# Minibinder mutations against a Paramecium SCP domain-containing protein

The target is an SCP domain-containing protein from Paramecium.

Target sequence: MIVVILSFTILNLSSQVSAQPQESNCNIISKSLNSKQASQFEYNLNAIRNQVAMGRRANHKGQIQPASDMHIATWSQELAKLAQKCSETCPEHPLYCRHYKAQQGFLIHKQLVHTDKWNIDPDLILNEWMQSKQSSQQLLQSMLFQIGCGKAMSSNLGEYVVYVVCYFDYPNKQEPYRPSSSLNVANSCRLGRSSSYTALCTSPYQKEQGVMQLTRRHREIVSK

Starting binder: MELTREQLVEVFKALLREIFGDDKPPDTVYDTDFDLIEVDNATEEQLRRLIAIAAEVIERAKRQ

Co-folded model of the target and the binder:
Amino acid sequence: MIVVILSFTILNLSSQVSAQPQESNCNIISKSLNSKQASQFEYNLNAIRNQVAMGRRANHKGQIQPASDMHIATWSQELAKLAQKCSETCPEHPLYCRHYKAQQGFLIHKQLVHTDKWNIDPDLILNEWMQSKQSSQQLLQSMLFQIGCGKAMSSNLGEYVVYVVCYFDYPNKQEPYRPSSSLNVANSCRLGRSSSYTALCTSPYQKEQGVMQLTRRHREIVSK
Amino acid sequence: MELTREQLVEVFKALLREIFGDDKPPDTVYDTDFDLIEVDNATEEQLRRLIAIAAEVIERAKRQ
């Protein structure tokens, strides 16, 4: 009985939502970020997080509130591949993306543009996201360690739409970071403070890149 | 015939099971305003919008 009721209900809701056979055309005419744009997403995200953590930029509530536990974010090719596949679906919501997982964070930028040669600016997109409470809350998740983004442009009847999707390895929780005084910035870093940003903690992914190379070299010298 | 909030939750869960297939569907999802919400506690308005999105996702997948 429940299965029959659910099947009937789904049929009715689908028919009520699907009013016209006019398909939403997702005709992808260009895709992918270049390496400079990928680096700009990573760099500018960390610049924003650093500015909020040190109390030089307003947070998701419009407050100057430093952080004790804000971590550096690093680019993830795995997340970028997922974000790229998602961007190619012309997504209106994260559920459009086949690899949606509740443990991940998502941001979607959709922009109508007047040329097929539109060149996205990651800094402008990130700053746009900082203007909304929900999207800035995602960017300011202290336990966010990884970012990966993708881009696609669709064309329909001479109109172009740019989709930029960013995936994060941490979901959009209500309290994104641990507030602190200006004297306690980055004082709750489990893996130590980042050498690259004055107000950010080292993450598991950054710790291995720089420290592993030096530690491996030192280990080789000492062990023999 | 108007569905209760609890009935809308079960409809949405059924749509999520179809979208996620062999993977367990999430207990939390983003709503249309990008708030992270628990499916069991979603408001009737949130559920109606999410059901419409989930139905569109399924419909597009059937056409590919």

All structures and binding changes here are computed predictions, not laboratory measurements.

## Trial 1

Binder Arg60 to Lys alters a second-helix residue that hydrogen-bonds to the target's Thr89 backbone and rests against its Tyr96. The model says this likely diminishes binding relative to the parent, the best design so far.

Lysine only grazes those residues, and binder Tyr30 loses backbone-directed hydrogen bonds to target Tyr100 and Gln104. Arginine's longer reach and flat guanidinium group probably suit this site better, and it stays.

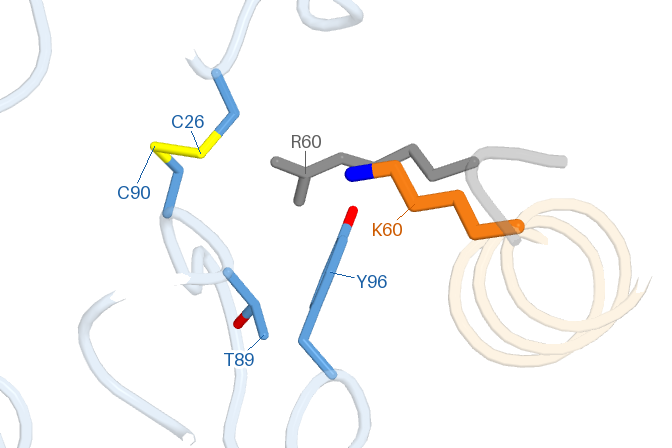
Arg60 to Lys near target Thr89, Cys90 and Tyr96, with the old side chain gray, the new one orange and target residues blue. Here and below, any dashes link polar atoms that lie close in one sampled model; a bond that most other predictions lack is treated as absent in the text.

## Trial 2

Ile19 to Met changes a first-helix residue that brushes target Arg98. Swapped into the parent, it leaves predicted binding about the same.

Methionine reaches target Leu95, but binder Val57 loses its contact there, so the changes may cancel. Ile19 stays.

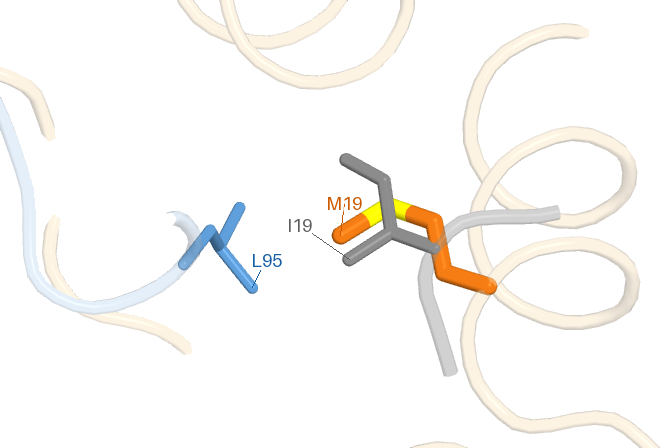
Ile19 to Met beside target Leu95.

## Trial 3

Asp33 to Glu, Phe34 to Trp and Ala52 to Ser come together. Loop residue Asp33 skims target Gln134, second-strand Phe34 lies against Pro94, Phe106 and Ile108, and helical Ala52 touches Val17. This sequence is predicted to bind about as tightly as the parent.

Tryptophan trades Pro94 for Gln134 and hydrogen-bonds to the Phe106 backbone, while the other substitutions preserve their contacts. The extra bulk brings no evident gain in this combination, and the parent stands.

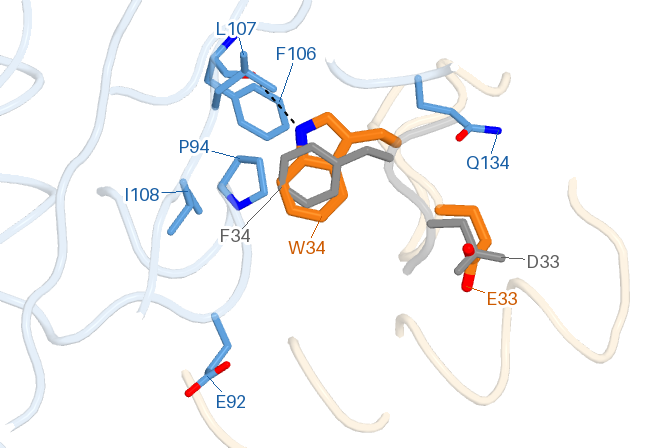
Phe34 to Trp and Asp33 to Glu near target Pro94, Phe106, Ile108 and Gln134.

## Trial 4

This trial combines Ile19 to Tyr, Phe20 to Met and Phe34 to Ile. Ile19 lies at the edge of target Arg98, first-helix Phe20 contacts Leu95 and Tyr100, and Phe34 covers Pro94, Phe106 and Ile108. The variant is expected to fall far short of the parent in binding.

The model cannot place it reliably, and it is dropped. Losing Phe20's aromatic packing may matter, but no mutation can be singled out.

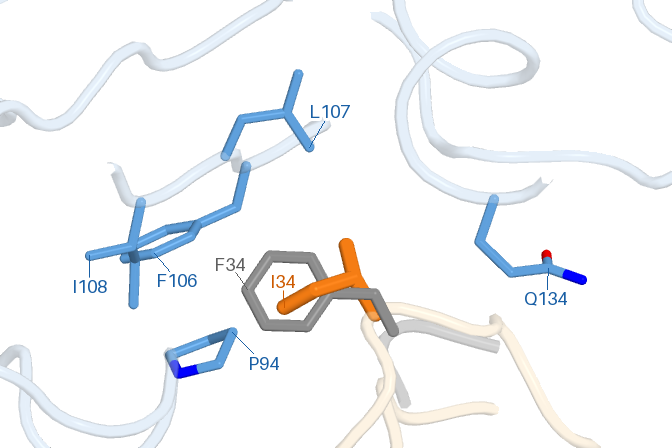
Phe34 to Ile near target Pro94, Phe106 and Ile108.

## Trial 5

Consider Phe34 to Leu alone, replacing the ring that meets target Pro94, Phe106 and Ile108. Predicted affinity is neither appreciably raised nor lowered.

Leucine keeps only Pro94, while binder Leu15 picks up target Leu6. The ring appears dispensable, though the parent is retained.

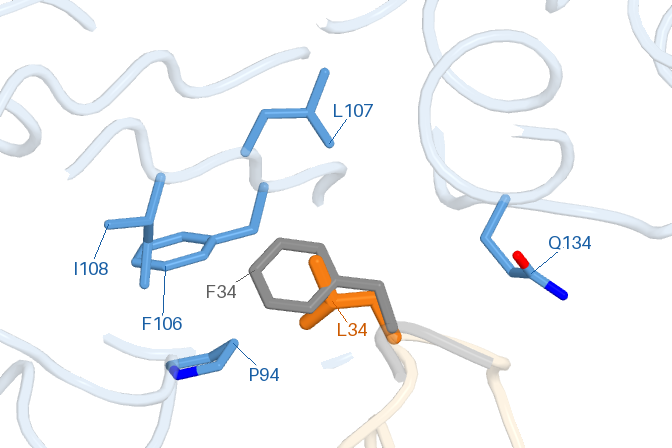
Phe34 to Leu near target Pro94, Phe106 and Ile108.

## Trial 6

The mutations are Val11 to Lys, Thr32 to Gln and Asp33 to Leu. First-helix Val11 contacts target Thr9, while loop residues Thr32 and Asp33 lightly touch His93 and Gln134, respectively. According to the model, the set likely diminishes binding sharply.

No dependable binding arrangement emerges, and the set is discarded. Burying a charge or disturbing the turn between the strands could be responsible.

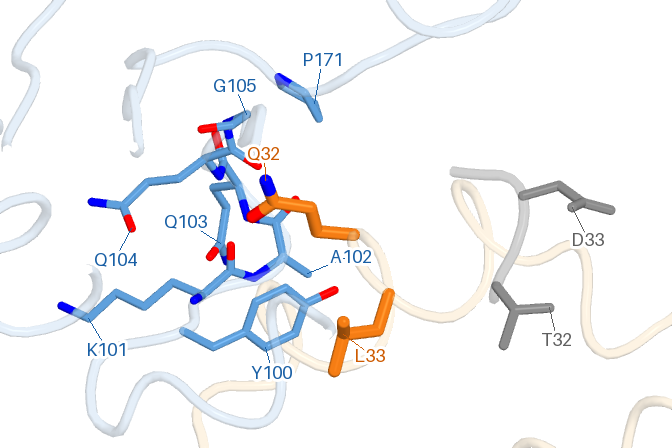
Thr32 to Gln and Asp33 to Leu, overlaid on the parent's pose near target Tyr100 through Gly105 and Pro171.

## Trial 7

Leu3 to Ala, Glu10 to Asp and Val29 to Thr span a loop, the first helix and the first strand. Leu3 rests on target Thr9, Glu10 grazes Leu6 and Val29 grazes Tyr100. Introduced into the parent, they severely impair predicted binding.

The binder's position becomes uncertain, and the parent stays. The modest contacts these residues made do not explain so large a loss.

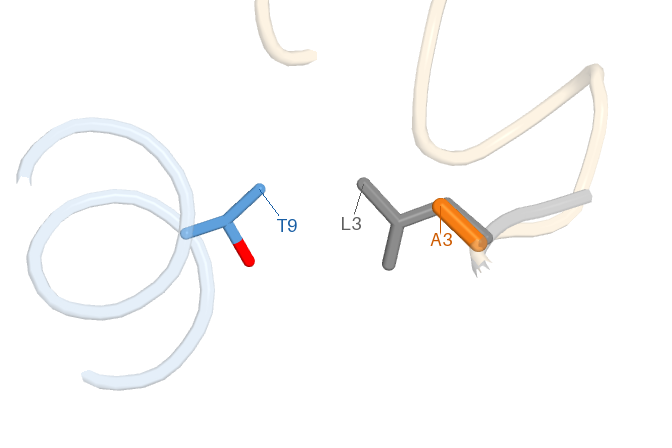
Leu3 to Ala, overlaid on the parent's pose beside target Thr9.

## Trial 8

Glu56 to Lys reverses the charge of a second-helix residue lying against target Tyr96. The resulting sequence binds with roughly unchanged tightness in the model.

Lysine makes only glancing contact with Tyr96 and Glu23, suggesting that charge alone matters little here. It is not adopted.

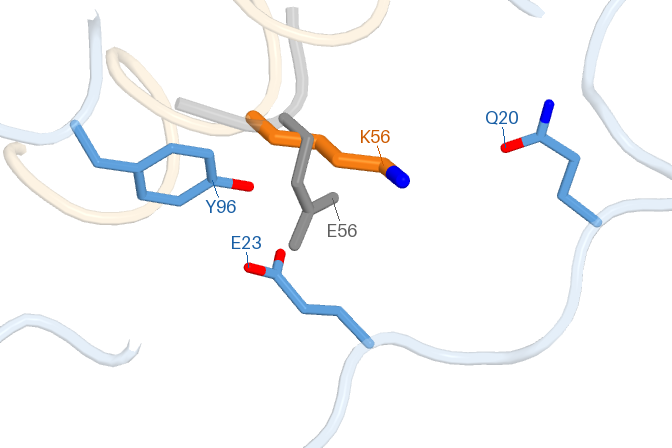
Glu56 to Lys near target Gln20, Glu23 and Tyr96.

## Trial 9

Phe12 to Gln replaces a first-helix ring that contacts target Leu95. The variant is expected to bind less well than the parent.

Glutamine finds no lasting target contact. Binder Val29 now meets Leu95, but Ile53 loses it, and Tyr30 gives up its hydrogen bonds to target Tyr100 and Gln104. A polar amide probably loosens the hydrophobic cluster around Leu95, so Phe12 stays.

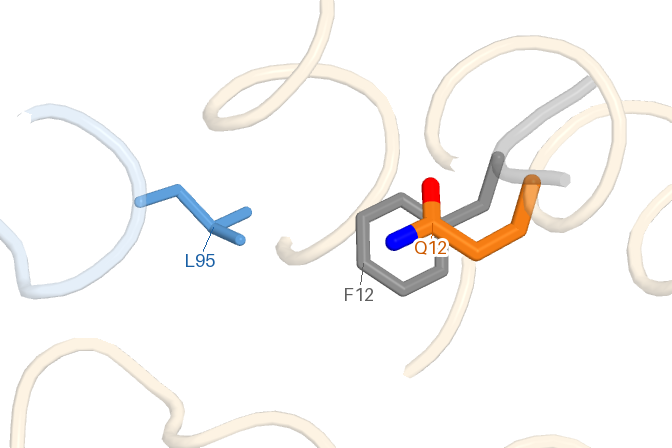
Phe12 to Gln beside target Leu95.

## Trial 10

Take Glu56 to Asp, which shortens the acidic side chain resting on target Tyr96. Relative to the parent, predicted affinity is raised.

Aspartate keeps the packing and adds a hydrogen bond to Tyr96. The shorter chain likely positions its carboxylate better for the tyrosine hydroxyl. This variant becomes the parent.

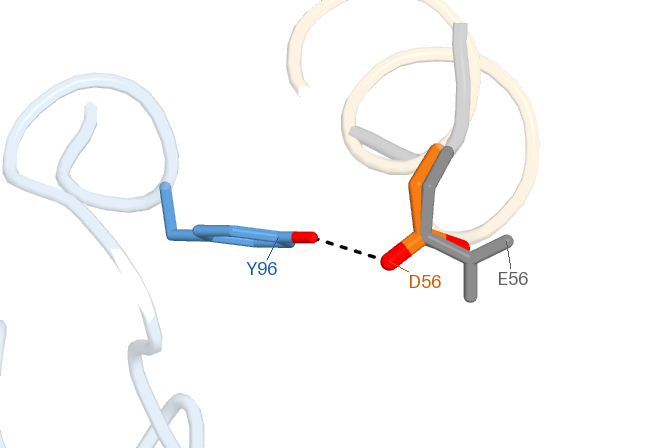
Glu56 to Asp beside target Tyr96.

## Trial 11

Phe34 to Gly removes a side chain that, in the current parent, touches target Pro94 and Ile108; the residue also forms a backbone hydrogen bond with Asn172. From what the model says, this likely enhances binding.

Glycine keeps the backbone bond, and binder Pro26 gains contact with target Tyr100. Since leucine was also tolerated, the ring seems to contribute little, and glycine's small size or flexibility may let the strands settle better. Gly34 is carried forward.

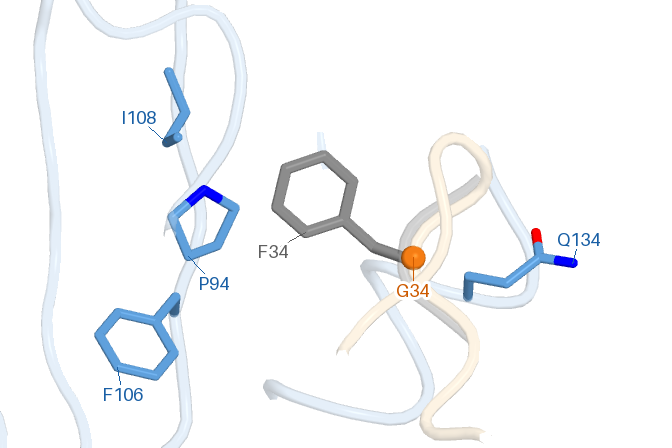
Phe34 to Gly near target Pro94, Phe106, Ile108 and Gln134.

## Trial 12

Lys62 to Arg changes a second-helix residue with no persistent target contact. Placed in the parent, it scarcely alters predicted binding.

Arginine also stays clear of the target, which probably explains the result, although binder Arg60 loses a hydrogen bond to target Ser24. Lys62 remains.

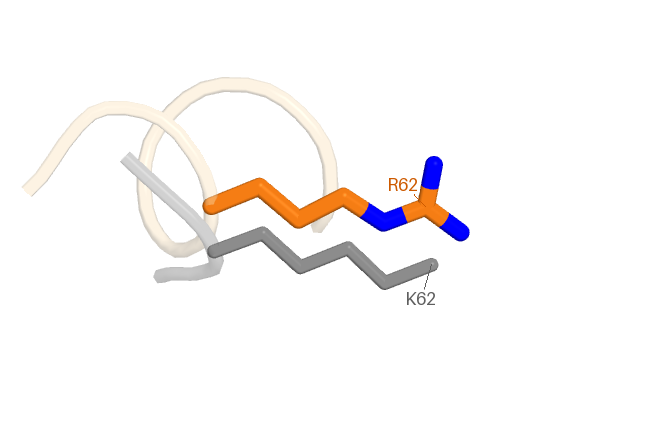
Lys62 to Arg, with no target residue close enough to draw.

## Trial 13

Tyr30 to Leu alters a first-strand residue whose backbone hydrogen-bonds with target His93 and Tyr100. Its ring sits against Tyr100, Phe106 and Asn172, and its hydroxyl bonds to the Gln104 and Asn172 backbones. The leucine variant is predicted to bind far more loosely.

Leucine preserves the backbone bonds and the Phe106 contact but loses the rest. The site apparently rewards a long aromatic side chain with a polar tip. Tyr30 stays.

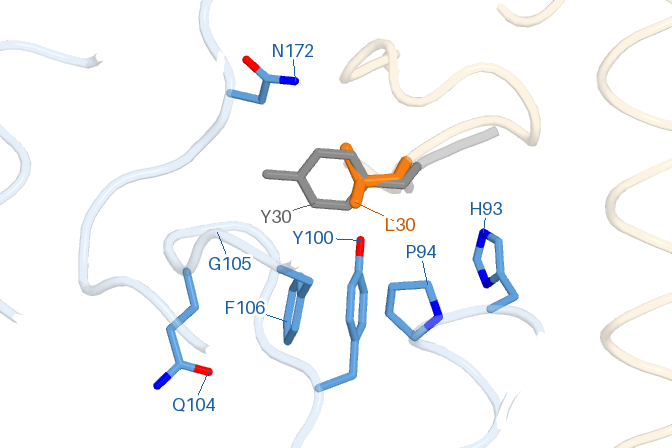
Tyr30 to Leu among target His93, Tyr100, Gln104, Phe106 and Asn172.

## Trial 14

Val29 to Trp, Tyr30 to His and Ala55 to Phe are applied together. Val29 brushes target Tyr100, Tyr30 engages His93, Tyr100, Gln104, Phe106 and Asn172, and second-helix Ala55 skims Ile10. The variant is expected to bind much less well than the parent.

No reliable complex is modelled, and the set is dropped. Losing tyrosine is a plausible cause given trial 13, but the added bulk at 29 and 55 could also interfere.

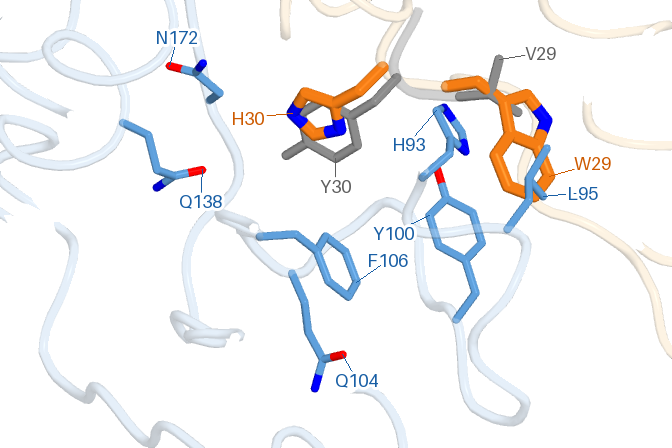
Tyr30 to His and Val29 to Trp, overlaid on the parent's pose near target His93, Leu95, Tyr100, Phe106 and Asn172.

## Trial 15

Consider Thr28 to Asp, Asp31 to Ser and Asp35 to Glu. In the first strand, Thr28 grazes target Tyr100 and Ala102, and Asp31 grazes His93; in the second, Asp35 rests against Gln134. Predicted affinity rises above the parent's.

The new residues make much the same contacts, while binder Val29 gains target Leu95 and binder Arg60 loses its bond to Ser24. The strands may sit more favorably, but the contacts do not identify a responsible mutation. All three are carried forward.

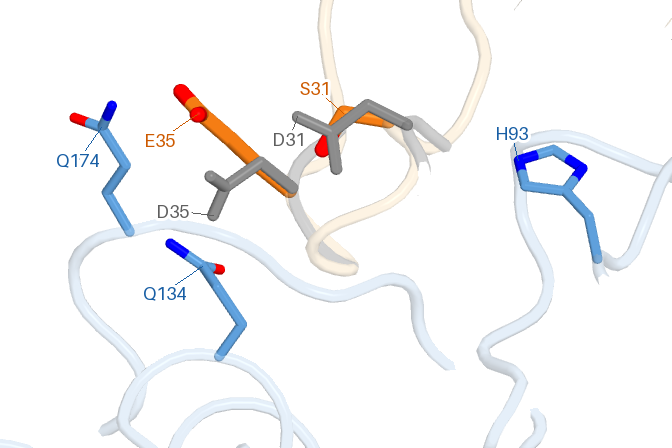
Asp35 to Glu and Asp31 to Ser near target His93, Gln134 and Gln174.

## Trial 16

This trial joins Phe12 to Tyr, Leu50 to Gln and Lys62 to Trp. Phe12 contacts target Leu95, second-helix Leu50 contacts His93, and Lys62 has no regular target partner. The model indicates that binding likely drops steeply.

The variant has no well-defined placement, and the parent stands. Polar groups at 12 and 50 may disrupt hydrophobic packing, though the individual effects are unresolved.

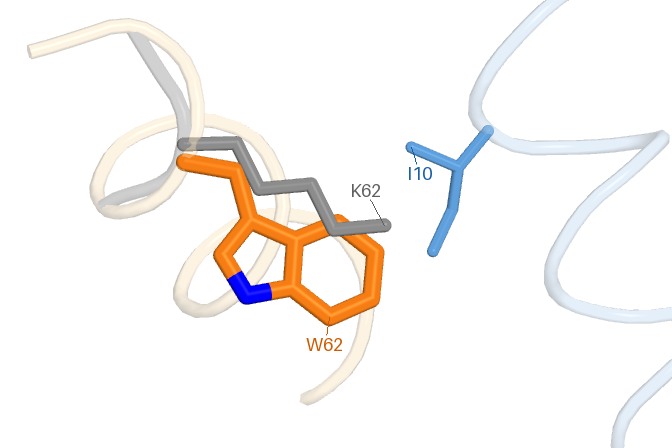
Lys62 to Trp, overlaid on the parent's pose near target Ile10.

## The final design and what the target favors

The best design comes from trial 15 and carries Thr28 to Asp, Asp31 to Ser, Phe34 to Gly, Asp35 to Glu and Glu56 to Asp. It is predicted to bind far better than the start, with a confidently modelled interface.

Final binder: MELTREQLVEVFKALLREIFGDDKPPDDVYSTDGELIEVDNATEEQLRRLIAIAADVIERAKRQ

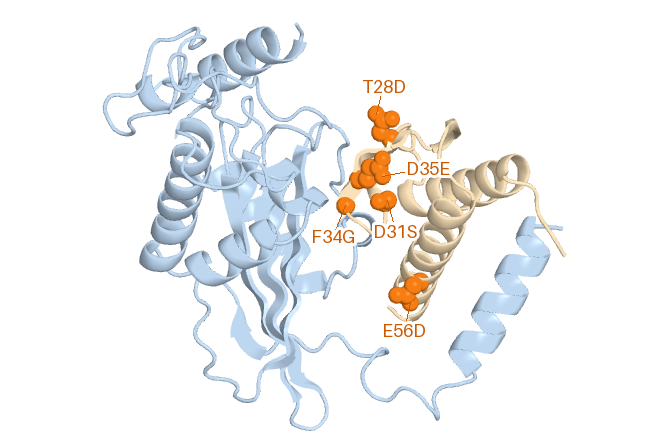
The final complex, with the target pale blue, the binder pale orange and side chains that differ from the start as orange spheres.

The predictions favor tyrosine at binder position 30, with its ring against target Tyr100 and Phe106 and its hydroxyl reaching the Gln104 and Asn172 backbones. They also favor a hydrophobic cluster around target Leu95, supplied by binder Phe12, Leu16, Phe20, Val29, Ile53 and Val57.

Beside target Tyr96, the preferred residues are a short hydrogen-bonding aspartate at binder position 56 and an arginine at 60, which reaches the target's Thr89 and Cys90 backbones. Glycine fares best at binder position 34, where a backbone bond to target Asn172 needs no side chain. Asp28, Ser31 and Glu35 are supported only as a group.

The predictions argue against leucine at 30, lysine at 60 and a polar replacement such as glutamine at 12, and they give no reason to add bulk at 34.